# Substitutions in a nanobody directed at a Methanobrevibacter protein adenylyltransferase

Target, the Methanobrevibacter protein adenylyltransferase (possibly a single domain): MVFNIDDIKKRVIPIVIKYGINTFSLFGSYARGDANENSDLDFVMDKCDLKGLQYVSLVQDLEKEFNCHVDVISKGSSNKKIS

Starting nanobody: QVQLQESGGGLVQAGGSLRLTCALSERLSSDSVMGWFRQPPGKEREFVASLWWSSDRTHYTDSVKGRFTISRDNAENTLYLQMNSLKTEDTAVYYCAAAISTDSPNFLVEIYWGQGTQVTVSS

Backbone model:
Amino acid sequence: MVFNIDDIKKRVIPIVIKYGINTFSLFGSYARGDANENSDLDFVMDKCDLKGLQYVSLVQDLEKEFNCHVDVISKGSSNKKIS
Amino acid sequence: QVQLQESGGGLVQAGGSLRLTCALSERLSSDSVMGWFRQPPGKEREFVASLWWSSDRTHYTDSVKGRFTISRDNAENTLYLQMNSLKTEDTAVYYCAAAISTDSPNFLVEIYWGQGTQVTVSS
């Protein structure tokens, strides 16, 4: 199933507020407009203090909502880099 | 940008009740979701309750279920939190929040926060 962007917005709002995430954005194939029936839903969230089980719970809520694989990336979640 | 202002906090004895109010500076779209959060002393901010603006569908954290009621008044552009059977562990700064969809294809949701109102429950 290929989701409409407007529908994605409406369906993520109640999930995002539950976790107190300041901003939540689409990226990947859906953001580019070239998603197909096999595409993952890819999101990026503003830096936040989600930890371990909360992060897993967020991803599970999103996968249940859309019935597809979901990736969530946190901006600036780690400031330690290994060169 | 929408601005949120909480009021109605104060000191109350355990078993008592308080009603918090959140005034919104502008009307929300139908797909918006409002919420209440709280930050107990020395702890992280935590979710309390949410309300879908268009449908009045609600969700509560387990610790407040049956005691707290989130509601709204569209005419007054106002969100409420009725807190009954208050316990000392309900002591916190309570924050109003609005989750609003954006028009940008790359920004789905933004959350706006109020400044908070103190609730203190004494034994």
């Amino acid at each position: 199933m290929v989701f409409n962007i407007d529908d994605i917005k409406k369906r993520v709002i109640p999930i995002v507020i539950k976790y107190g995430i300041n901003t939540f954005s689409l990226f990947g194939s859906y953001a580019r407009g070239d998603a197909n029936e096999n595409s993952d839903l890819d999101f990026v969230m503003d830096k936040c203090d989600l930890k371990g089980l909360q992060y897993v719970s967020l991803v599970q809520d999103l996968e249940k909502e859309f019935n597809c694989h979901v990736d969530v990336i946190s901006k600036g979640s780690s400031n330690k880099k290994i060169s | 940008q929408v601005q949120l202002q909480e009021s109605g906090g104060g000191l109350v004895q355990a078993g008592g009740s308080l009603r918090l109010t959140c005034a919104l500076s502008e009307r929300l779209s139908s797909d918006s979701v409002m919420g209440w959060f709280r930050q107990p002393p020395g702890k992280e901010r935590e979710f309390v309750a949410s309300l879908w603006w268009s449908s009045d569908r609600t969700h509560y954290t387990d610790s407040v279920k049956g005691r707290f009621t989130i509601s709204r008044d569209n005419a007054e552009n106002t969100l409420y939190l009725q807190m009954n059977s208050l316990k000392t562990e309900d002591t916190a700064v309570y924050y109003c929040a609005a989750a609003i969809s954006t028009d940008s294809p790359n920004f789905l949701v933004e959350i706006y926060w109020g400044q908070g109102t103190q609730v203190t429950v004494s034994s």

Numbering runs sequentially along each chain, without an antibody scheme. All structures and binding effects were computed rather than measured, and could be mistaken.

The target site comprised a helical face bearing K9, K10, I13, P14, V16 and I17, a loop from G20 to N22, and a strand from T23 to L26. In the starting binder, CDR1 and CDR2 met the helix, while the backbone of CDR3 residues L108, V109 and I111 paired with the strand and loop. Framework residues F37, F47 and W113 lay against the helix end and loop. Below, residues belong to the binder unless assigned to the target.

## Step 1: D31Q and S101I

The D31Q/S101I variant was predicted to lower affinity and was not kept. In CDR3, I101 added target I13 to the serine's contact with target K9. In CDR1, however, D31 had rested against target K10 and I13, whereas Q31 only grazed the latter. Removing a negative charge beside lysines may have outweighed the added packing.

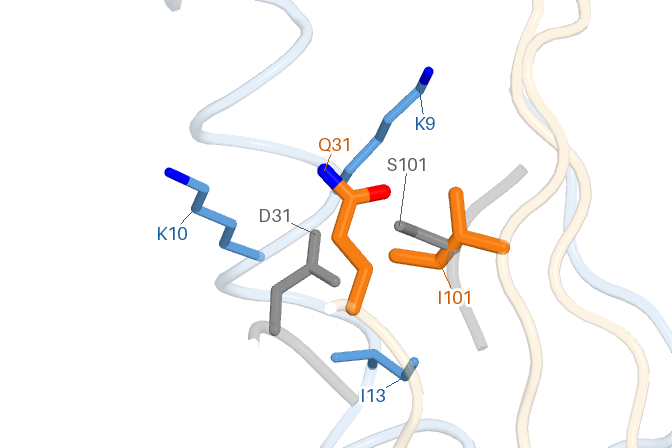
S101I and D31Q beside target K9, K10 and I13, with old side chains gray, new ones orange and target residues blue. In every panel, a dashed line is a polar contact in that particular model; the discussion ignores those that don't recur across predictions.

## Step 2: D56G and N106S

Carrying D56G and N106S, the binder was essentially unchanged in predicted binding, and the starting design stayed. Position 56 in CDR2 made no lasting target contact in either form. Position 106 in CDR3 traded a backbone hydrogen bond to target S25 for one to target L26, apparently an even exchange.

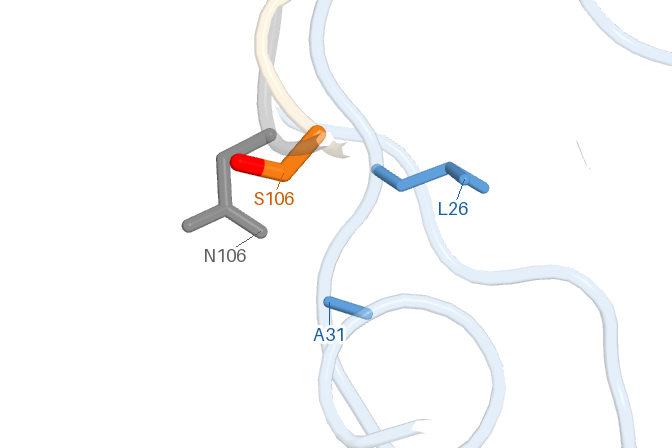
N106S beside target L26 and A31.

## Step 3: V33I and S50A

Checked in silico, V33I with S50A looked like a downgrade and was dropped. In CDR1, I33 met target I13, P14 and I17 as valine had, and position 50 in CDR2 still only brushed target I17. L108 lost its contact with target V12, but little else explained the decline.

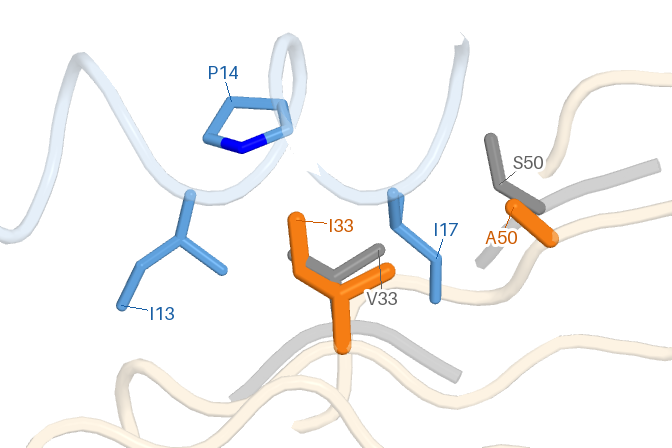
V33I and S50A beside target I13, P14 and I17.

## Step 4: S101L and N106M

With S101L and N106M, predicted affinity worsened, and neither was retained. L101 reached target I13 as well as K9, while M106 moved its backbone bond from target S25 to L26 and touched target A31. As in step 1, a larger hydrophobic residue at 101 accompanied a decline, though the added contacts did not show why.

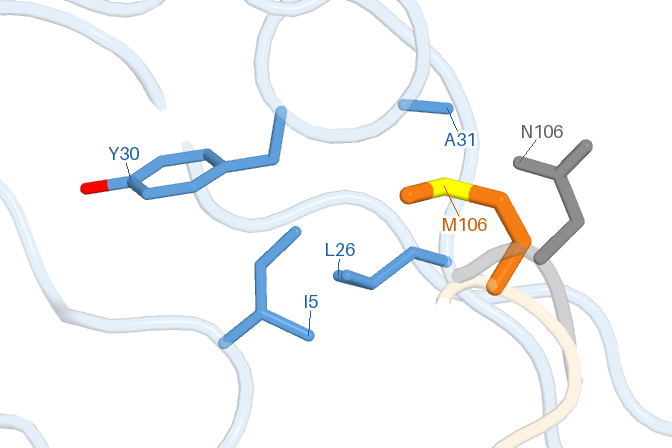
N106M beside target I5, L26, Y30 and A31.

## Step 5: S32Y, D103G, S104N and L108G

For the S32Y/D103G/S104N/L108G variant, computed affinity declined, and it was set aside. No reliable complex emerged. Previously, S32 in CDR1 and D103 had been peripheral, S104 had made a backbone bond to target K9, and L108 had nestled among target K9, V12, S25, L26 and F43. Glycine plausibly left that largely hydrophobic site unfilled.

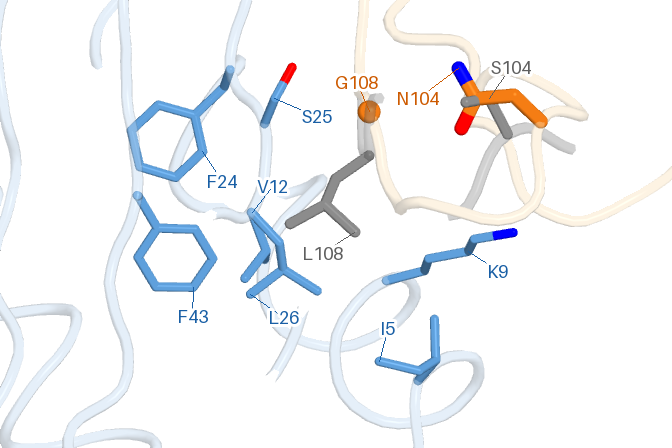
L108G and S104N with target K9, V12, F24, S25, L26 and F43.

## Step 6: V33P, S50M, P105R and F107Y

The V33P/S50M/P105R/F107Y variant was predicted to lower affinity and was discarded. Formerly marginal positions gained contacts: M50 with target P14 and, in CDR3, R105 with the target A31 backbone and Y107 with target T23. Yet P33 kept only target I13, and F37, A99 and L108 lost packing, suggesting a poorer fit along the helix and loop.

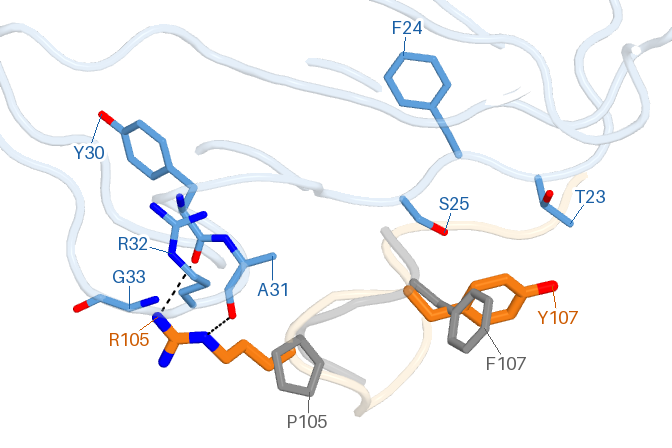
F107Y and P105R beside target T23 to S25 and Y30 to G33.

## Step 7: A97N and V109E

Carrying A97N and V109E, the binder was severely impaired in predicted binding and was not pursued. It could not be placed with confidence. A97 in CDR3 had only skimmed target I17, but V109 had lain against target I13 and V16. Burying a carboxylate against these hydrocarbon side chains would be costly, making it the likelier cause.

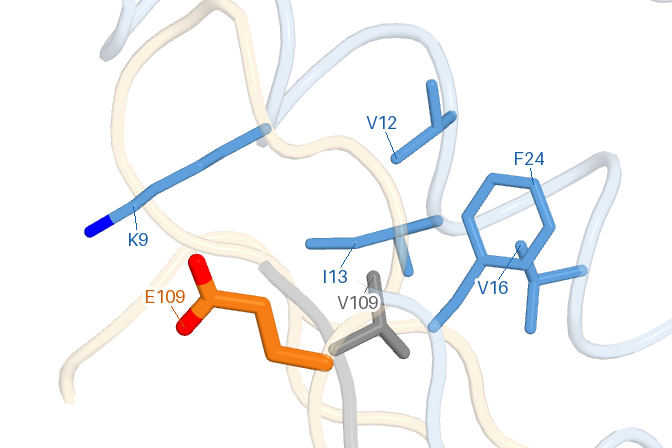
V109E laid onto the earlier design's pose, with target K9, V12, I13, V16 and F24.

## Step 8: W52R and N106S

In silico, W52R with N106S looked like an upgrade and became the best design so far. In CDR2, tryptophan's packing against target P14 gave way to a hydrogen bond from arginine to the target K10 backbone. S106 bonded to the target L26 backbone, F107 gained target T23, and L108 lost target V12. N106S had belonged to a neutral pair in step 2, which pointed toward arginine without isolating it.

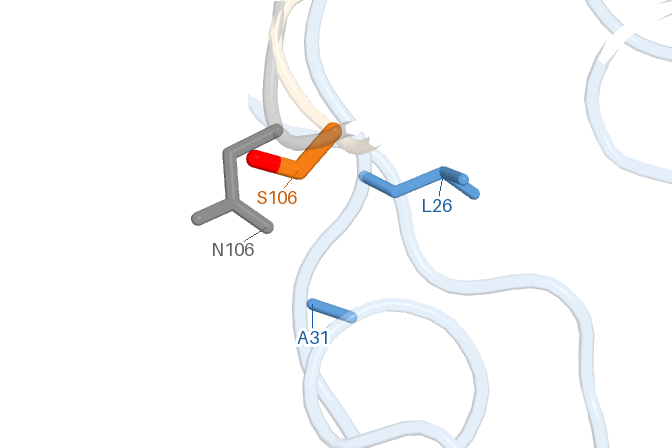
N106S with target L26 and A31.

## Step 9: V33G, R52K, S106V and L108G

With V33G, R52K, S106V and L108G, predicted affinity worsened sharply, and the step 8 design stood. K52 preserved the bond to target K10, and V106 exchanged its backbone bond for packing against target I5 and A31. Both glycines, however, nearly lost touch with the target, and T102 and S104 released target K9. Stripping hydrophobic side chains from both helix and strand probably outweighed the gains.

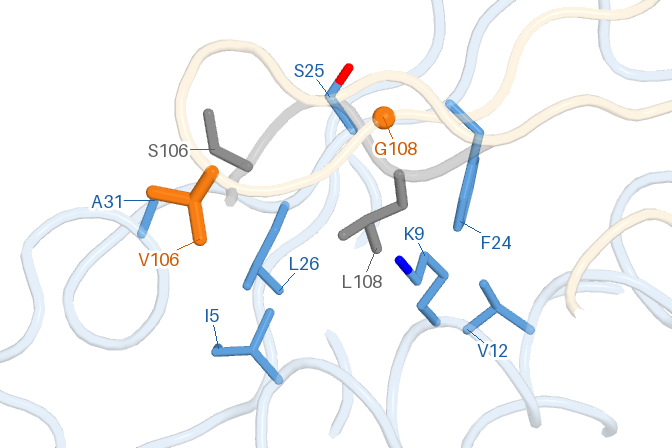
L108G and S106V with target I5, K9, V12, F24 to L26 and A31.

## Step 10: S50F and R52W

For the S50F/R52W variant, computed affinity fell steeply, and it was rejected. Its binding geometry was uncertain. Restoring tryptophan removed the arginine that had bonded to target K10, while phenylalanine may have been too bulky for the space serine occupied near target I17.

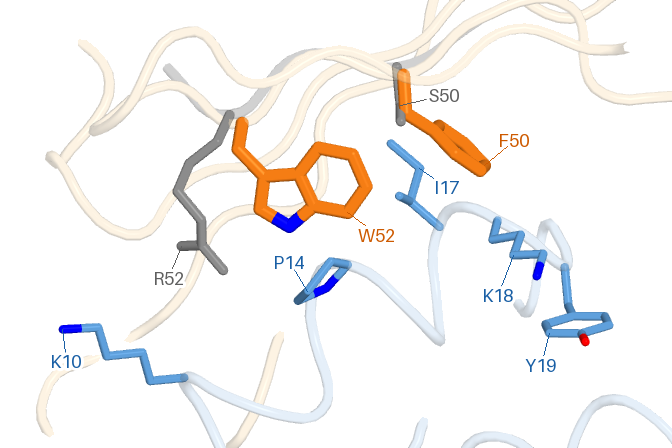
R52W and S50F laid onto the earlier design's pose, with target K10, P14, I17, K18 and Y19.

## Step 11: A99L and F107Y

The A99L/F107Y variant was predicted to lower affinity greatly and was dropped. No dependable complex was obtained. In CDR3, A99 had sat against target I17 and F107 against target T23. Leucine may have crowded the helix, although tyrosine, also present in the step 6 decline, could not be excluded.

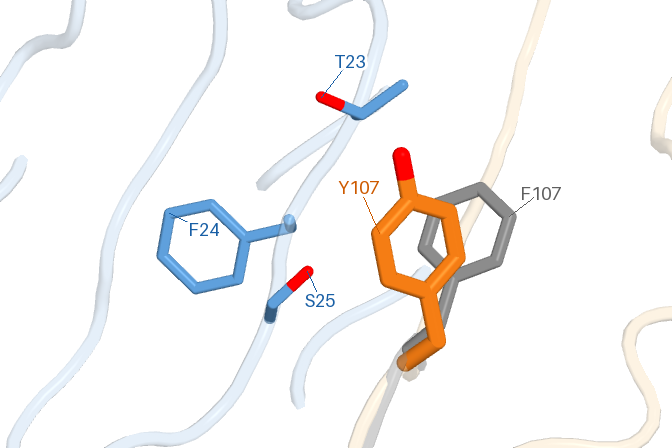
F107Y beside target T23, F24 and S25.

## Step 12: R52L and S101P

Carrying R52L and S101P, the binder was strongly impaired in modelled binding, and neither was kept. L52 could not supply arginine's hydrogen bond and made no stable target contact, while position 101 shifted from target K9 to I13. V109 and I111 both lost target V16 as packing grew at target F24 and N22, suggesting that CDR3 had shifted.

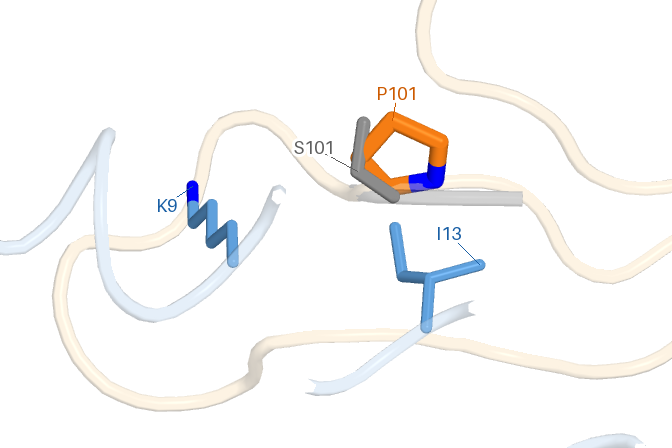
S101P beside target K9 and I13.

## Step 13: F107L and L108G

Checked computationally, F107L with L108G looked like a downgrade and was set aside. L107 traded packing against target T23 for a backbone bond to target L26, which S106 lost. G108 gave up leucine's packing and its bond to target F24, and S101 and S104 released target K9. Glycine again seemed to loosen the loop.

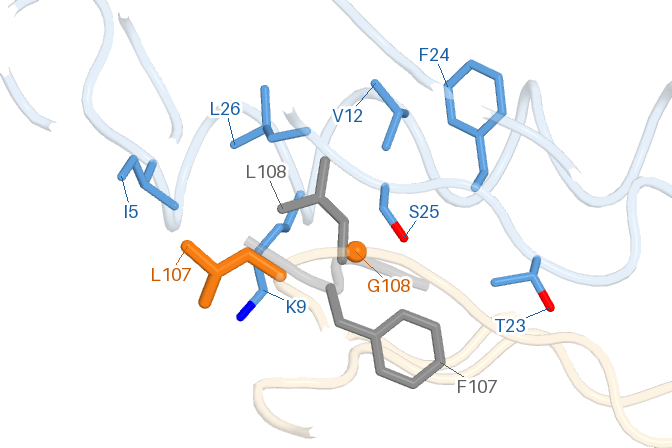
L108G and F107L with target I5, K9, V12 and T23 to L26.

## Step 14: T102S, S106N, V109I and I111Q

With T102S, S106N, V109I and I111Q, predicted affinity worsened markedly, and none was retained. These CDR3 positions all kept their backbone bonds, although S104 lost its own. I109 exchanged target V16 for target V12 and F24, and Q111 lost target V16 and I21. A polar amide may have suited that hydrophobic patch poorly.

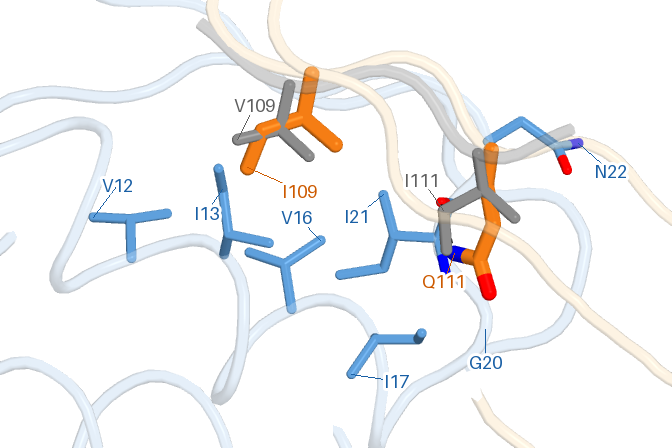
V109I and I111Q with target V12, I13, V16, I17 and G20 to N22.

## Step 15: D56G and L108V

For the D56G/L108V variant, predicted affinity improved, making it the best design so far. G56 remained out of contact. V108 kept only target S25, and the backbone bonds of positions 102, 104, 106 and 108 disappeared. In return, F107 reached target I5, and D31 formed a salt bridge with target K9, albeit near the like-charged target D6. These mixed changes did not readily explain the gain. Valine perhaps allowed the loop to resettle while restraining it more than glycine could.

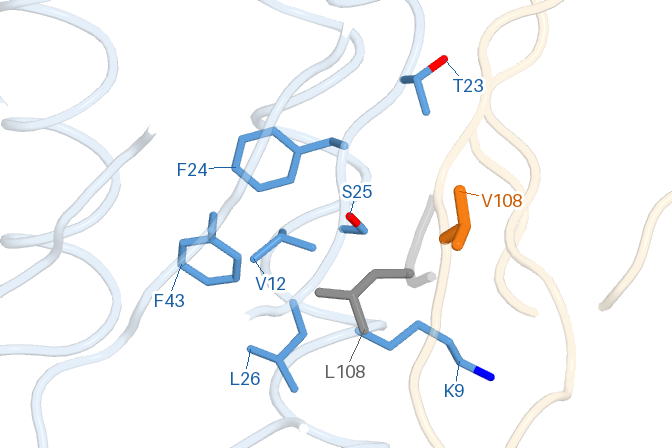
L108V with target K9, V12, T23 to L26 and F43.

## Step 16: D31E, G35L, S106D and E110Y

The D31E/G35L/S106D/E110Y variant was predicted to lower affinity severely and was discarded. Without a trustworthy complex, the cause remained open. G35 in CDR1, S106 and E110 had made only glancing contacts. The longer E31 might have disturbed the salt bridge to target K9, or L35 might have crowded target I17.

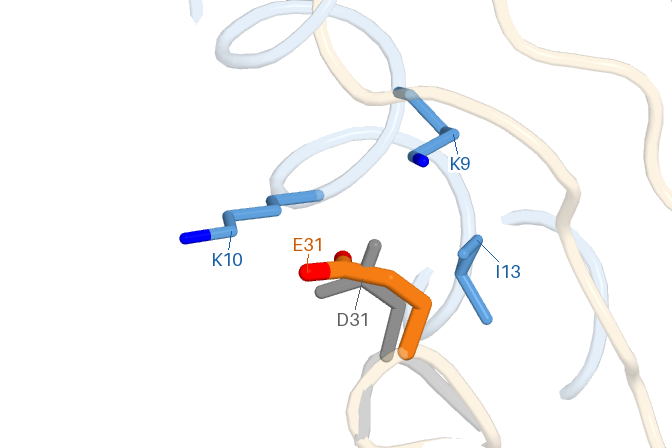
D31E laid onto the earlier design's pose, with target K9, K10 and I13.

## Step 17: V33A and V109I

Carrying V33A and V109I, the binder was about level with the best design so far in predicted binding and did not replace it. A33 kept target I17 but lost target I13 and P14, while I109 reproduced valine's contacts. New packing of S50 against target I17 and F107 against target S25 may have compensated.

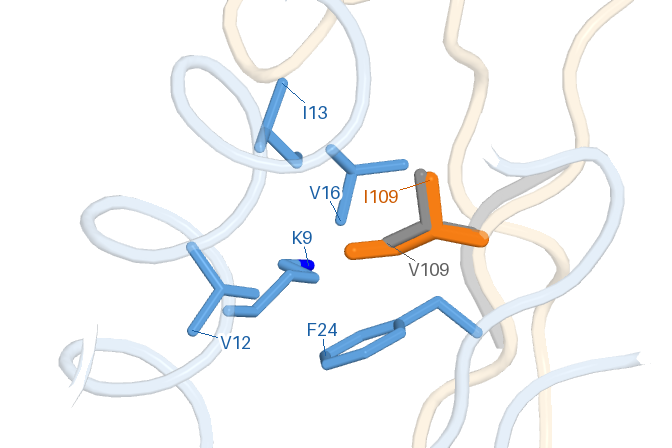
V109I beside target K9, V12, I13, V16 and F24.

## Step 18: L28V, V33A, M34V and V109I

In silico, L28V, V33A, M34V and V109I together looked like an upgrade and were adopted. A33 and I109 behaved as in step 17, so the difference lay with the added CDR1 pair. Neither changed its own contacts: position 28 stayed off the target, and position 34 still grazed target I17. R52 gained packing against target P14, hinting at an indirect adjustment of the loops.

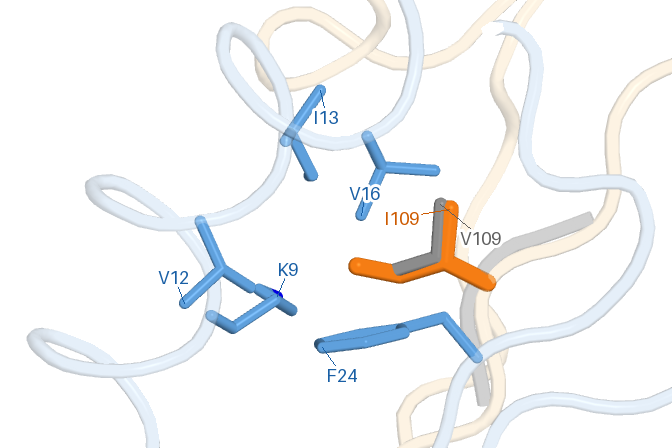
V109I with target K9, V12, I13, V16 and F24.

## The final design and the preferences of the target

The step 18 design was the best overall and was predicted to bind far better than the start, with a confidently modelled interface. It carried L28V, V33A, M34V, W52R, D56G, N106S, L108V and V109I.

Final nanobody: QVQLQESGGGLVQAGGSLRLTCALSERVSSDSAVGWFRQPPGKEREFVASLRWSSGRTHYTDSVKGRFTISRDNAENTLYLQMNSLKTEDTAVYYCAAAISTDSPSFVIEIYWGQGTQVTVSS

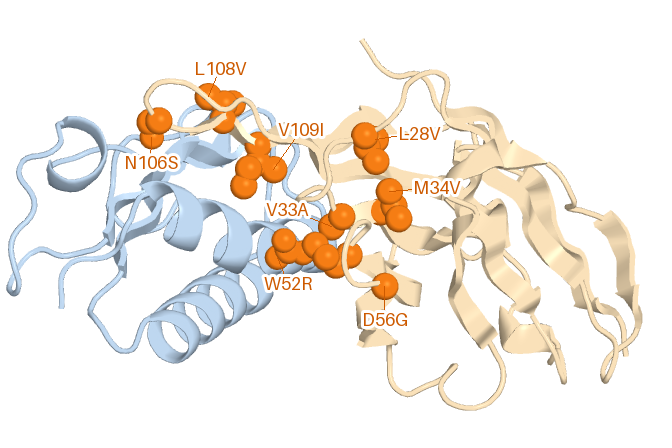
The final complex, with the target pale blue, the binder pale orange and side chains differing from the start as orange spheres.

The predictions favored a hydrophobic CDR3 paired by its backbone with target N22 and F24. Valine or isoleucine at 109 covered target I13 and V16, and isoleucine at 111 covered target V16, G20 and I21. With valine at 108, F107 finally lay among target I5, I8, K9, V12, S25 and L26, much of the site L108 had first occupied. Small side chains suited the approach to target I17, with alanine or valine at 33 and alanine at 99. The framework aromatics F37, F47 and W113 completed this surface but were never varied.

Around that core, the favored design offered polar partners: D31 and D103 formed salt bridges with target K9, framework E44 paired with target K51, and R52 bonded to the target K10 backbone.

The predictions disfavored variants with glycine at 108, a charged or polar residue at 109 or 111, added bulk at 33, 35, 50 or 99, or a hydrophobic replacement for S101. Because substitutions always came in groups, each of these cautions remained an inference.